A phenylalanine on a helix, next to the edge of a β-strand, is the landmark of the site we are looking at. It belongs to our target, an HPF/RaiA family ribosome-associated protein from Myxococcia.

Target sequence: MMMPVQMTFRHVPLKDETFTLIQDLSGQLGRTWRDITRCHVVVDREQRRRRRRGRYRVRVLMSVPGRRLVADRERDHVGGEEALRATVLDAFDAAARLLADDHDRRIAARGAGRRRQDEASPVRAVPIIPEQAPCAWP

Starting nanobody: QVQLQESGGGLVQPGGSLRLSCAASGTLVSLNTMGWYRQAPGKERELVASISSNGNIGYAESVEGRFTISRDNVKNTLYLQMNSLKPEDTAMYYCRDTNKDSWGQGTQVTVSS

Predicted structure:
């Protein structure tokens, strides 16, 4: 069964093109990392008071056993749809790197010492982000 | 021929709830990306909720937390549960099968005191 994804579009219209892009990227991610149990993608266009122009921000919030991982990327929205697409790609590239680094740390911890395996690895990258990862998962 | 028929609209007070239904024939809601659009007078049609065949769901911020898209594959019907309705939700609501590029005729939702 493929990993289901919930998406939220804030200050950016929900469009079929972006929905489809995120669906494709999350599908690729879920095929590689089978232990992701939940995924929520927040697409936002933020206004910055020091910058006259807004920025696109994409957050990929992933639940894995014992932890939550968050990839978070921004770009100036100059270029419109291309900038949004690039921000989505950046965020999923970052998500893949977080999952790979997490996997490598788990492997290294096994090789280095068995006892510490009874304790969960230190939780990093904001395991609880109520504003960014609402518990609105069905 | 693909046919989509919306129902469940009506007049409701602010804070109220409605459930819209979209009965489909000639297509299977379980195999396609289905969406709910709305259009208020003088405004562009906007997509407010979408569900893919794999169960991926997207919401516009304006309705997130208040609206829930779902489907019943046995009845071949798409739903939009609309809670905490606001006057800004007043619009004609349309069901769309995105893969077939097919639209229903719409159901009116009016939220006023």
């Amino acid at each position: 069964m493929m990993m289901p994804v919930q998406m939220t579009f804030r200050h950016v219209p929900l469009k079929d093109e972006t929905f489809t892009l995120i669906q494709d990227l999350s599908g690729q991610l879920g095929r590689t990392w089978r232990d992701i149990t939940r995924c929520h993608v927040v697409v936002d266009r933020e206004q910055r008071r020091r910058r006259r122009r807004g920025r696109y921000r994409v957050r990929v919030l992933m639940s894995v056993p014992g932890r939550r991982l968050v990839a978070d990327r921004e770009r100036d929205h100059v270029g419109g749809e291309e900038a949004l697409r690039a921000t989505v790609l950046d965020a999923f590239d970052a998500a893949a790197r977080l999952l790979a680094d997490d996997h490598d740390r788990r492997i290294a911890a096994r090789g280095a010492g068995r006892r510490r395996q009874d304790e969960a690895s230190p939780v990093r990258a904001v395991p609880i982000i109520p504003e960014q990862a609402p518990c609105a998962w069905p | 021929q693909v046919q989509l028929q919306e129902s469940g609209g009506g007049l409701v007070q602010p804070g109220g709830s409605l459930r819209l239904s979209c009965a489909a024939s000639g297509t299977l809601v379980s195999l396609n990306t289905m969406g709910w659009y709305r259009q208020a007078p003088g405004k562009e049609r906007e997509l407010v909720a979408s569900i893919s065949s794999n169960g991926n769901i997207g919401y516009a911020e304006s309705v997130e937390g208040r609206f829930t898209i779902s489907r019943d594959n046995v009845k071949n019907t798409l739903y939009l549960q609309m809670n905490s309705l606001k006057p800004e939700d007043t619009a004609m609501y349309y069901c769309r099968d995105t893969n077939k590029d097919s639209w229903g005729q719409g159901t009116q939702v009016t939220v006023s005191s």

Numbering runs sequentially along each chain, not by an antibody scheme. All the structures here are models, so every effect on binding is a prediction.

At the start, the binder's CDR2 pairs backbone to backbone with the target strand running from Val5 to Phe9. Binder Ser50 and Ser52 rest against that phenylalanine, Phe19, while binder Tyr37 and Arg96 engage target Asp16.

## Position 57

We begin in the binder's CDR2 with isoleucine 57 to lysine, which ranks higher and is kept. Both residues hydrogen-bond through their backbone to target Val5 and Met7. Binder Thr98 gains contact with target Asp16, but the contacts offer no clear reason why lysine helps.

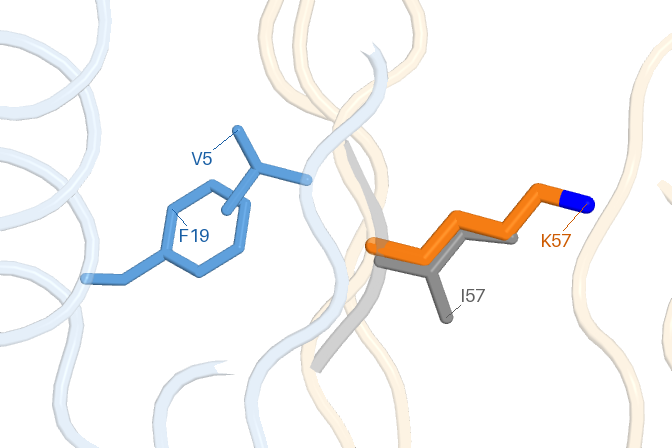
Isoleucine 57 to lysine, with the old side chain gray, the new one orange, and target Val5 and Phe19 blue. The close-ups each come from a single predicted structure, whose polar contacts are dashed; the text counts only contacts that most of the models share.

## Position 56

Next door, asparagine 56 to serine is computed to be favorable and also stays. Serine preserves the contact with target Val5 and the hydrogen bond to its backbone, so a shorter polar group seems sufficient. Elsewhere, binder Tyr37 regains its hydrogen bond to target Asp16, while binder Tyr59 leaves target Gln6.

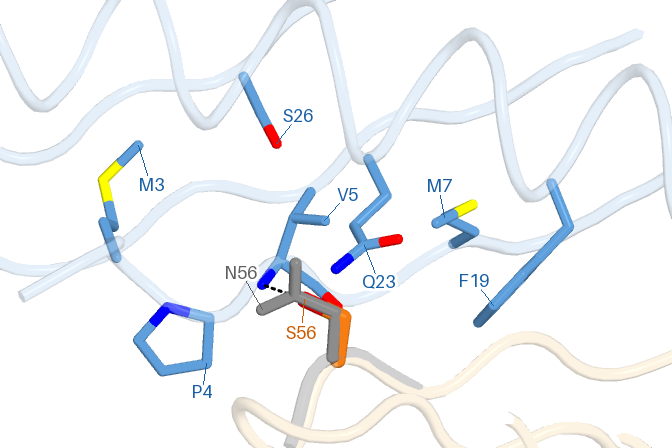
Asparagine 56 to serine, near target Val5, Phe19 and Gln23.

## Position 58

Glycine 58 to leucine, still in CDR2, is a far poorer predicted binder than the best design so far. Glycine only grazes target Met7, Leu14 and Phe19, and leucine yields no reliable model of the complex. These greasy neighbors probably leave too little room for it.

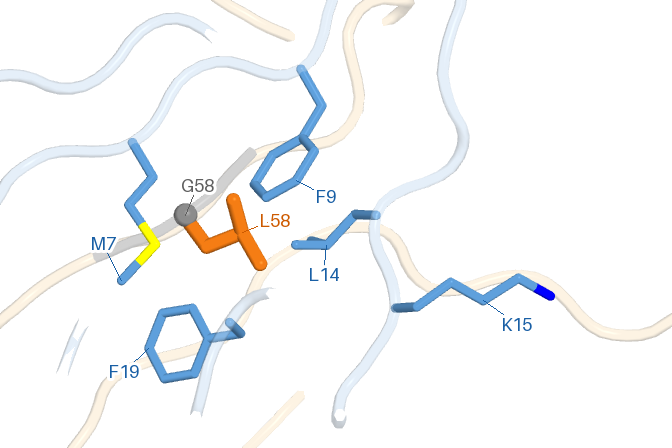
Glycine 58 to leucine, overlaid on the earlier pose beside target Met7, Phe9, Leu14 and Phe19.

## Positions 50, 57, 58 and 96

This variant combines serine 50 to tyrosine, lysine 57 to proline and glycine 58 to serine in CDR2 with arginine 96 to lysine in CDR3. It ranks far lower, with no dependable pose. Proline lacks the backbone NH that could pair with the target strand, but we cannot single out one replacement here.

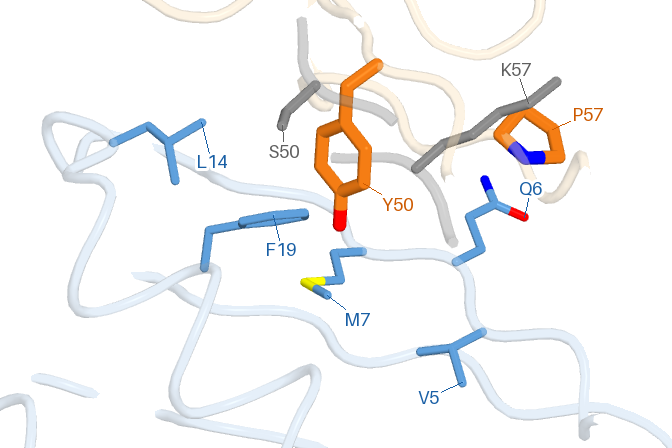
Serine 50 to tyrosine and lysine 57 to proline, near target Val5, Met7 and Phe19.

## Position 57 again

Lysine 57 to threonine ranks about level, so lysine stays. Contact with target Gln6 disappears, while the backbone bonds to Val5 and Met7 persist. That suggests the main chain does most of the work here.

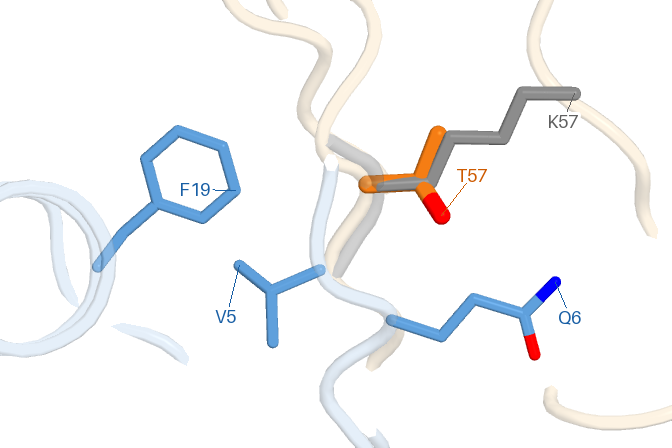
Lysine 57 to threonine, beside target Val5, Gln6 and Phe19.

## Position 51

Isoleucine 51 to threonine leaves predicted binding essentially unchanged and is not adopted. Either side chain at this CDR2 position only brushes target Phe19, so the interface has little to gain or lose.

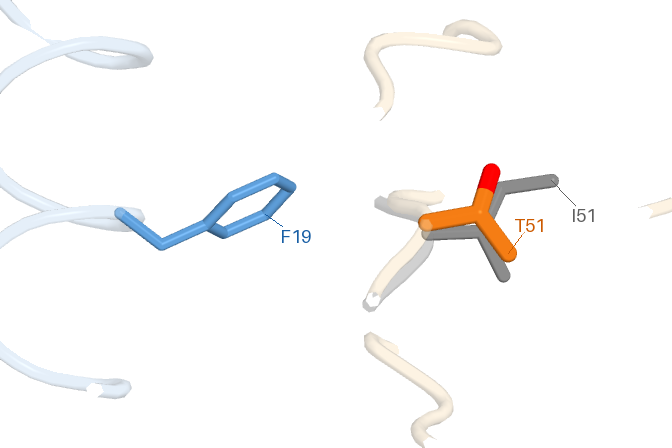
Isoleucine 51 to threonine, near target Phe19.

## Position 50

On its own, serine 50 to tyrosine underperforms severely in silico. Serine sits against target Phe19; with tyrosine, the complex cannot be modeled convincingly, perhaps because a rigid ring does not fit. This replacement alone could account for the earlier combination's result.

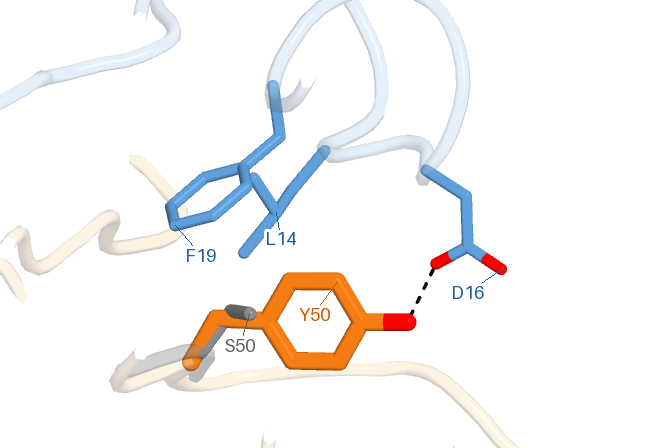
Serine 50 to tyrosine, beside target Leu14, Asp16 and Phe19.

## Position 54

Asparagine 54 to alanine, in CDR2, is predicted to bind better and becomes the best design so far. Alanine still touches target Met2 but cannot make asparagine's hydrogen bond to the Met3 backbone. Binder Ser56 gains a hydrogen bond to target Gln23, and binder Leu47 reaches Asp16, while binder Tyr59 and Glu61 lose their strand pairing. The smaller residue may let the loop settle toward the helix.

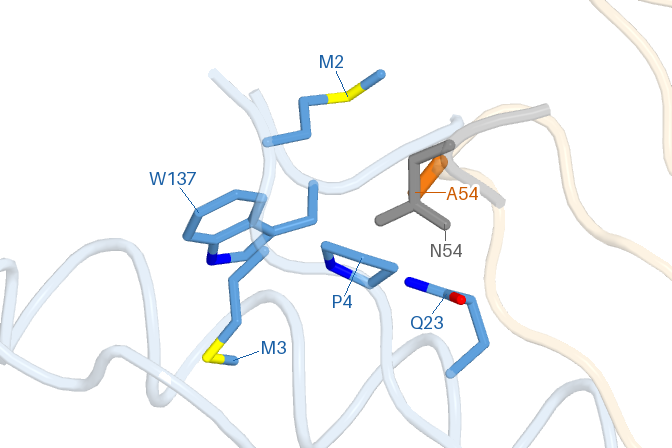
Asparagine 54 to alanine, near target Met2, Met3, Pro4 and Gln23.

## Position 58 again

Glycine 58 to alanine outperforms that design in silico and is carried forward. The added methyl nestles among target Met7, Phe9, Leu14 and Phe19, apparently filling a hollow too small for leucine. This comes despite binder Lys57 losing its backbone bond to target Val5, and binder Glu64 losing hold of Thr8.

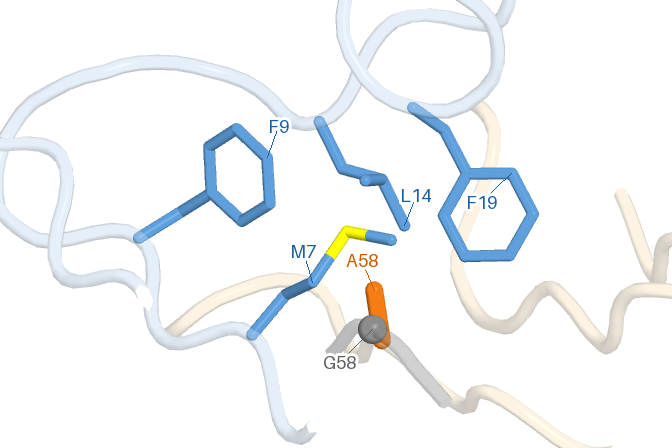
Glycine 58 to alanine, among target Met7, Phe9, Leu14 and Phe19.

## Position 96

In CDR3, arginine 96 to isoleucine is computed to be strongly unfavorable. Arginine forms a salt bridge with target Asp16, whereas the short, uncharged isoleucine makes no lasting contact. Binder Tyr37 and Leu47 let go of Asp16 too. Strand pairing recovers at binder Lys57 and Tyr59, but seemingly cannot make up for that loss.

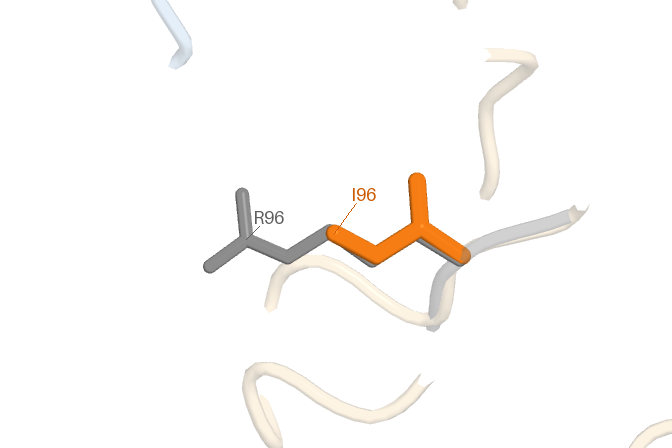
Arginine 96 to isoleucine, with the old binder overlaid on the new pose and no target residue close enough to draw.

## Position 54 again

Alanine 54 to leucine ranks lower and is dropped. In the best design so far, alanine lightly touches target Pro4 and Gln23; leucine leans on Met2 instead. Since alanine also beats asparagine, small size may matter more here than added contact.

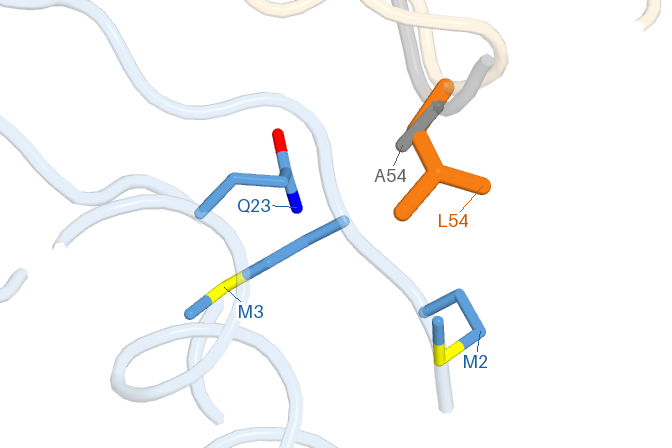
Alanine 54 to leucine, near target Met2, Met3 and Gln23.

## Positions 31, 51, 57 and 58

Now leucine 31 to lysine in CDR1 joins isoleucine 51 to threonine, lysine 57 to threonine and alanine 58 to glycine in CDR2. The variant is a better predicted binder, and all four are kept. Binder position 31 has no steady target contact either way, and position 51 still just skims target Phe19. Thr57 pairs with the backbone of target Val5 and Met7, which Lys57 had been only grazing, while Gly58 gives up alanine's snug contacts. Restored pairing may outweigh lost packing, but no single replacement can take the credit.

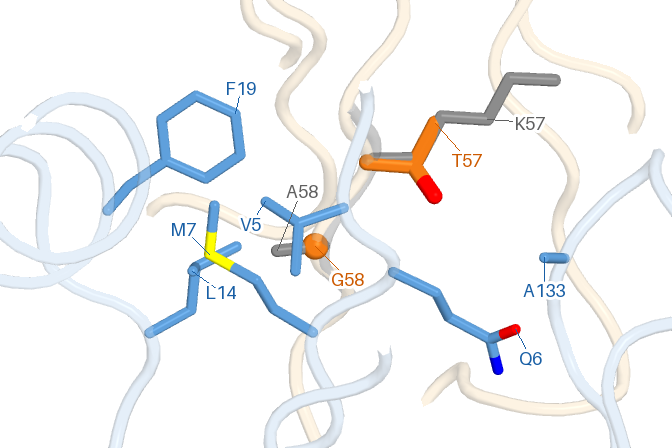
Lysine 57 to threonine and alanine 58 to glycine, with the old binder overlaid on the new pose near target Val5, Met7 and Phe19.

## Position 56 again

Serine 56 to aspartate is predicted to bind worse, so serine stays. Aspartate keeps the interactions with target Val5 but loses the hydrogen bond to Gln23. Binder Ser52 also releases Gln23, and Ala54 leaves target Met2, although Tyr59 and Glu61 regain strand pairing. A negative charge may be awkward between strand and helix.

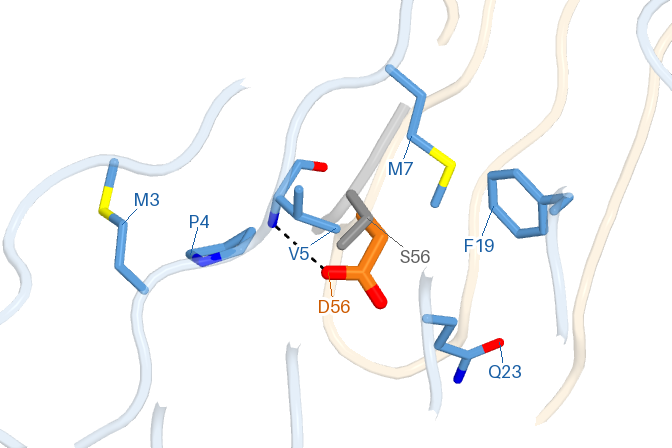
Serine 56 to aspartate, near target Val5, Phe19 and Gln23.

## Another residue at 58

With glycine 58 to threonine, the variant ranks far lower. Glycine's light touch on target Met7, Leu14 and Phe19 gives way to a complex with no trustworthy pose. As with leucine, a branched side chain probably overfills the hollow.

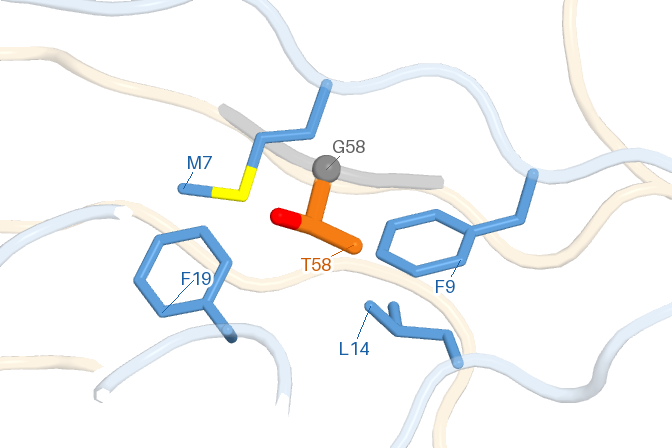
Glycine 58 to threonine, overlaid on the earlier pose beside target Met7, Phe9, Leu14 and Phe19.

## Positions 50, 52, 56 and 59

Serine 50 to lysine, serine 52 to aspartate, serine 56 to arginine and tyrosine 59 to alanine, all in CDR2, together underperform heavily in silico. The serines had engaged target Phe19, Gln23 and Val5, with the tyrosine loosely beside Met7, Phe9 and Leu14. No credible pose emerges. Added bulk and charge could be responsible, but the effects cannot be separated.

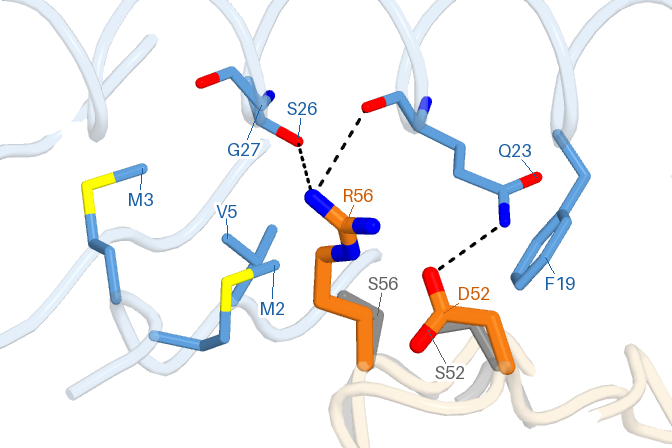
Serine 56 to arginine and serine 52 to aspartate, near target Val5, Phe19 and Gln23.

## Another residue at 56

Serine 56 to leucine gives a much poorer predicted binder. Serine hydrogen-bonds to target Gln23 and the Val5 backbone, which leucine's side chain cannot do, and the models find no convincing arrangement. The position appears to prefer something small, neutral and polar.

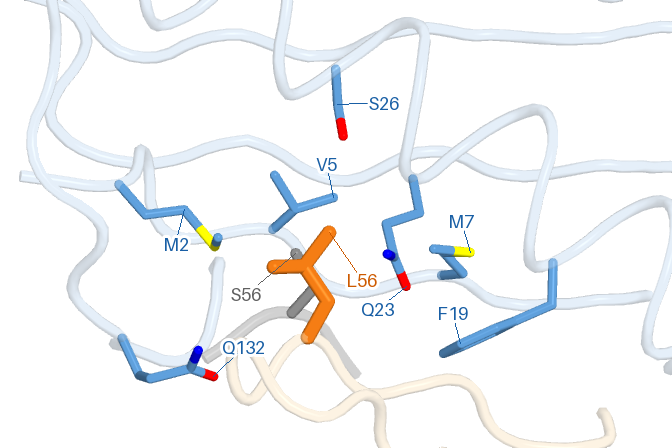
Serine 56 to leucine, near target Val5, Met7, Phe19 and Gln23.

## Position 50 again

Serine 50 to glutamine is computed to be roughly neutral, and serine is retained. Glutamine stays against target Phe19 and adds a hydrogen bond to Asp16, while binder Glu64 picks up contact with Thr8. A flexible chain seems to fit where tyrosine does not, though the contacts do not explain why these additions bring no gain.

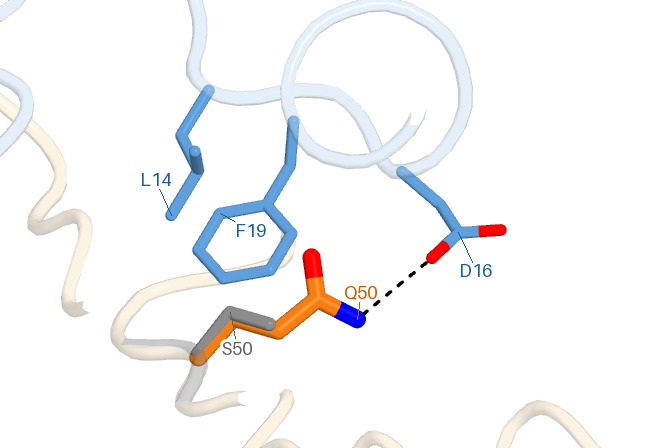
Serine 50 to glutamine, beside target Leu14, Asp16 and Phe19.

## What this target wants

The best design overall comes from the combination at positions 31, 51, 57 and 58. It ranks far higher than the start, with a confidently modeled interface, and differs from it by Lys31, Thr51, Ala54, Ser56 and Thr57.

Final sequence: QVQLQESGGGLVQPGGSLRLSCAASGTLVSKNTMGWYRQAPGKERELVASTSSAGSTGYAESVEGRFTISRDNVKNTLYLQMNSLKPEDTAMYYCRDTNKDSWGQGTQVTVSS

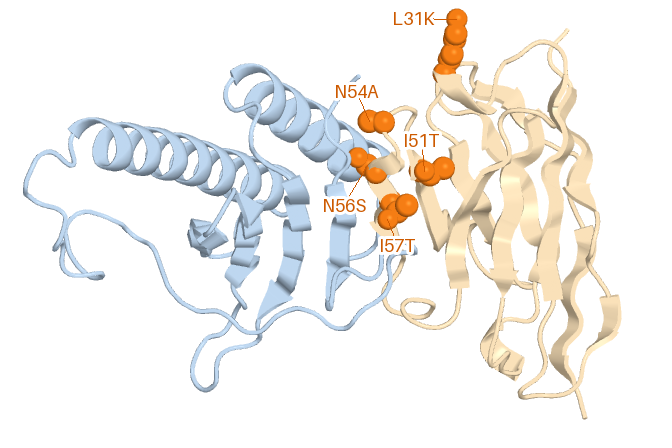
The final complex, with the target pale blue, the binder pale orange, and side chains that differ from the start as orange spheres.

The predictions favor a binder that lays CDR2 along the target strand and holds Asp16 with an arginine at position 96, supported by Tyr37 and Leu47. Binder position 57 supplies backbone bonds to target Val5 and Met7, with threonine or lysine both serving. In the framework, Glu61 and Glu64 engage target Thr8, Arg10 and His11.

Around target Phe19 and Gln23, the models mostly prefer small binder residues: serine at 56, alongside Ser52, alanine at 54, and only glycine or alanine at 58. Position 50 accepts serine or glutamine. They disfavor an aromatic ring at 50, leucine at 54, aspartate or leucine at 56, branched side chains at 58, and giving up the salt bridge at 96.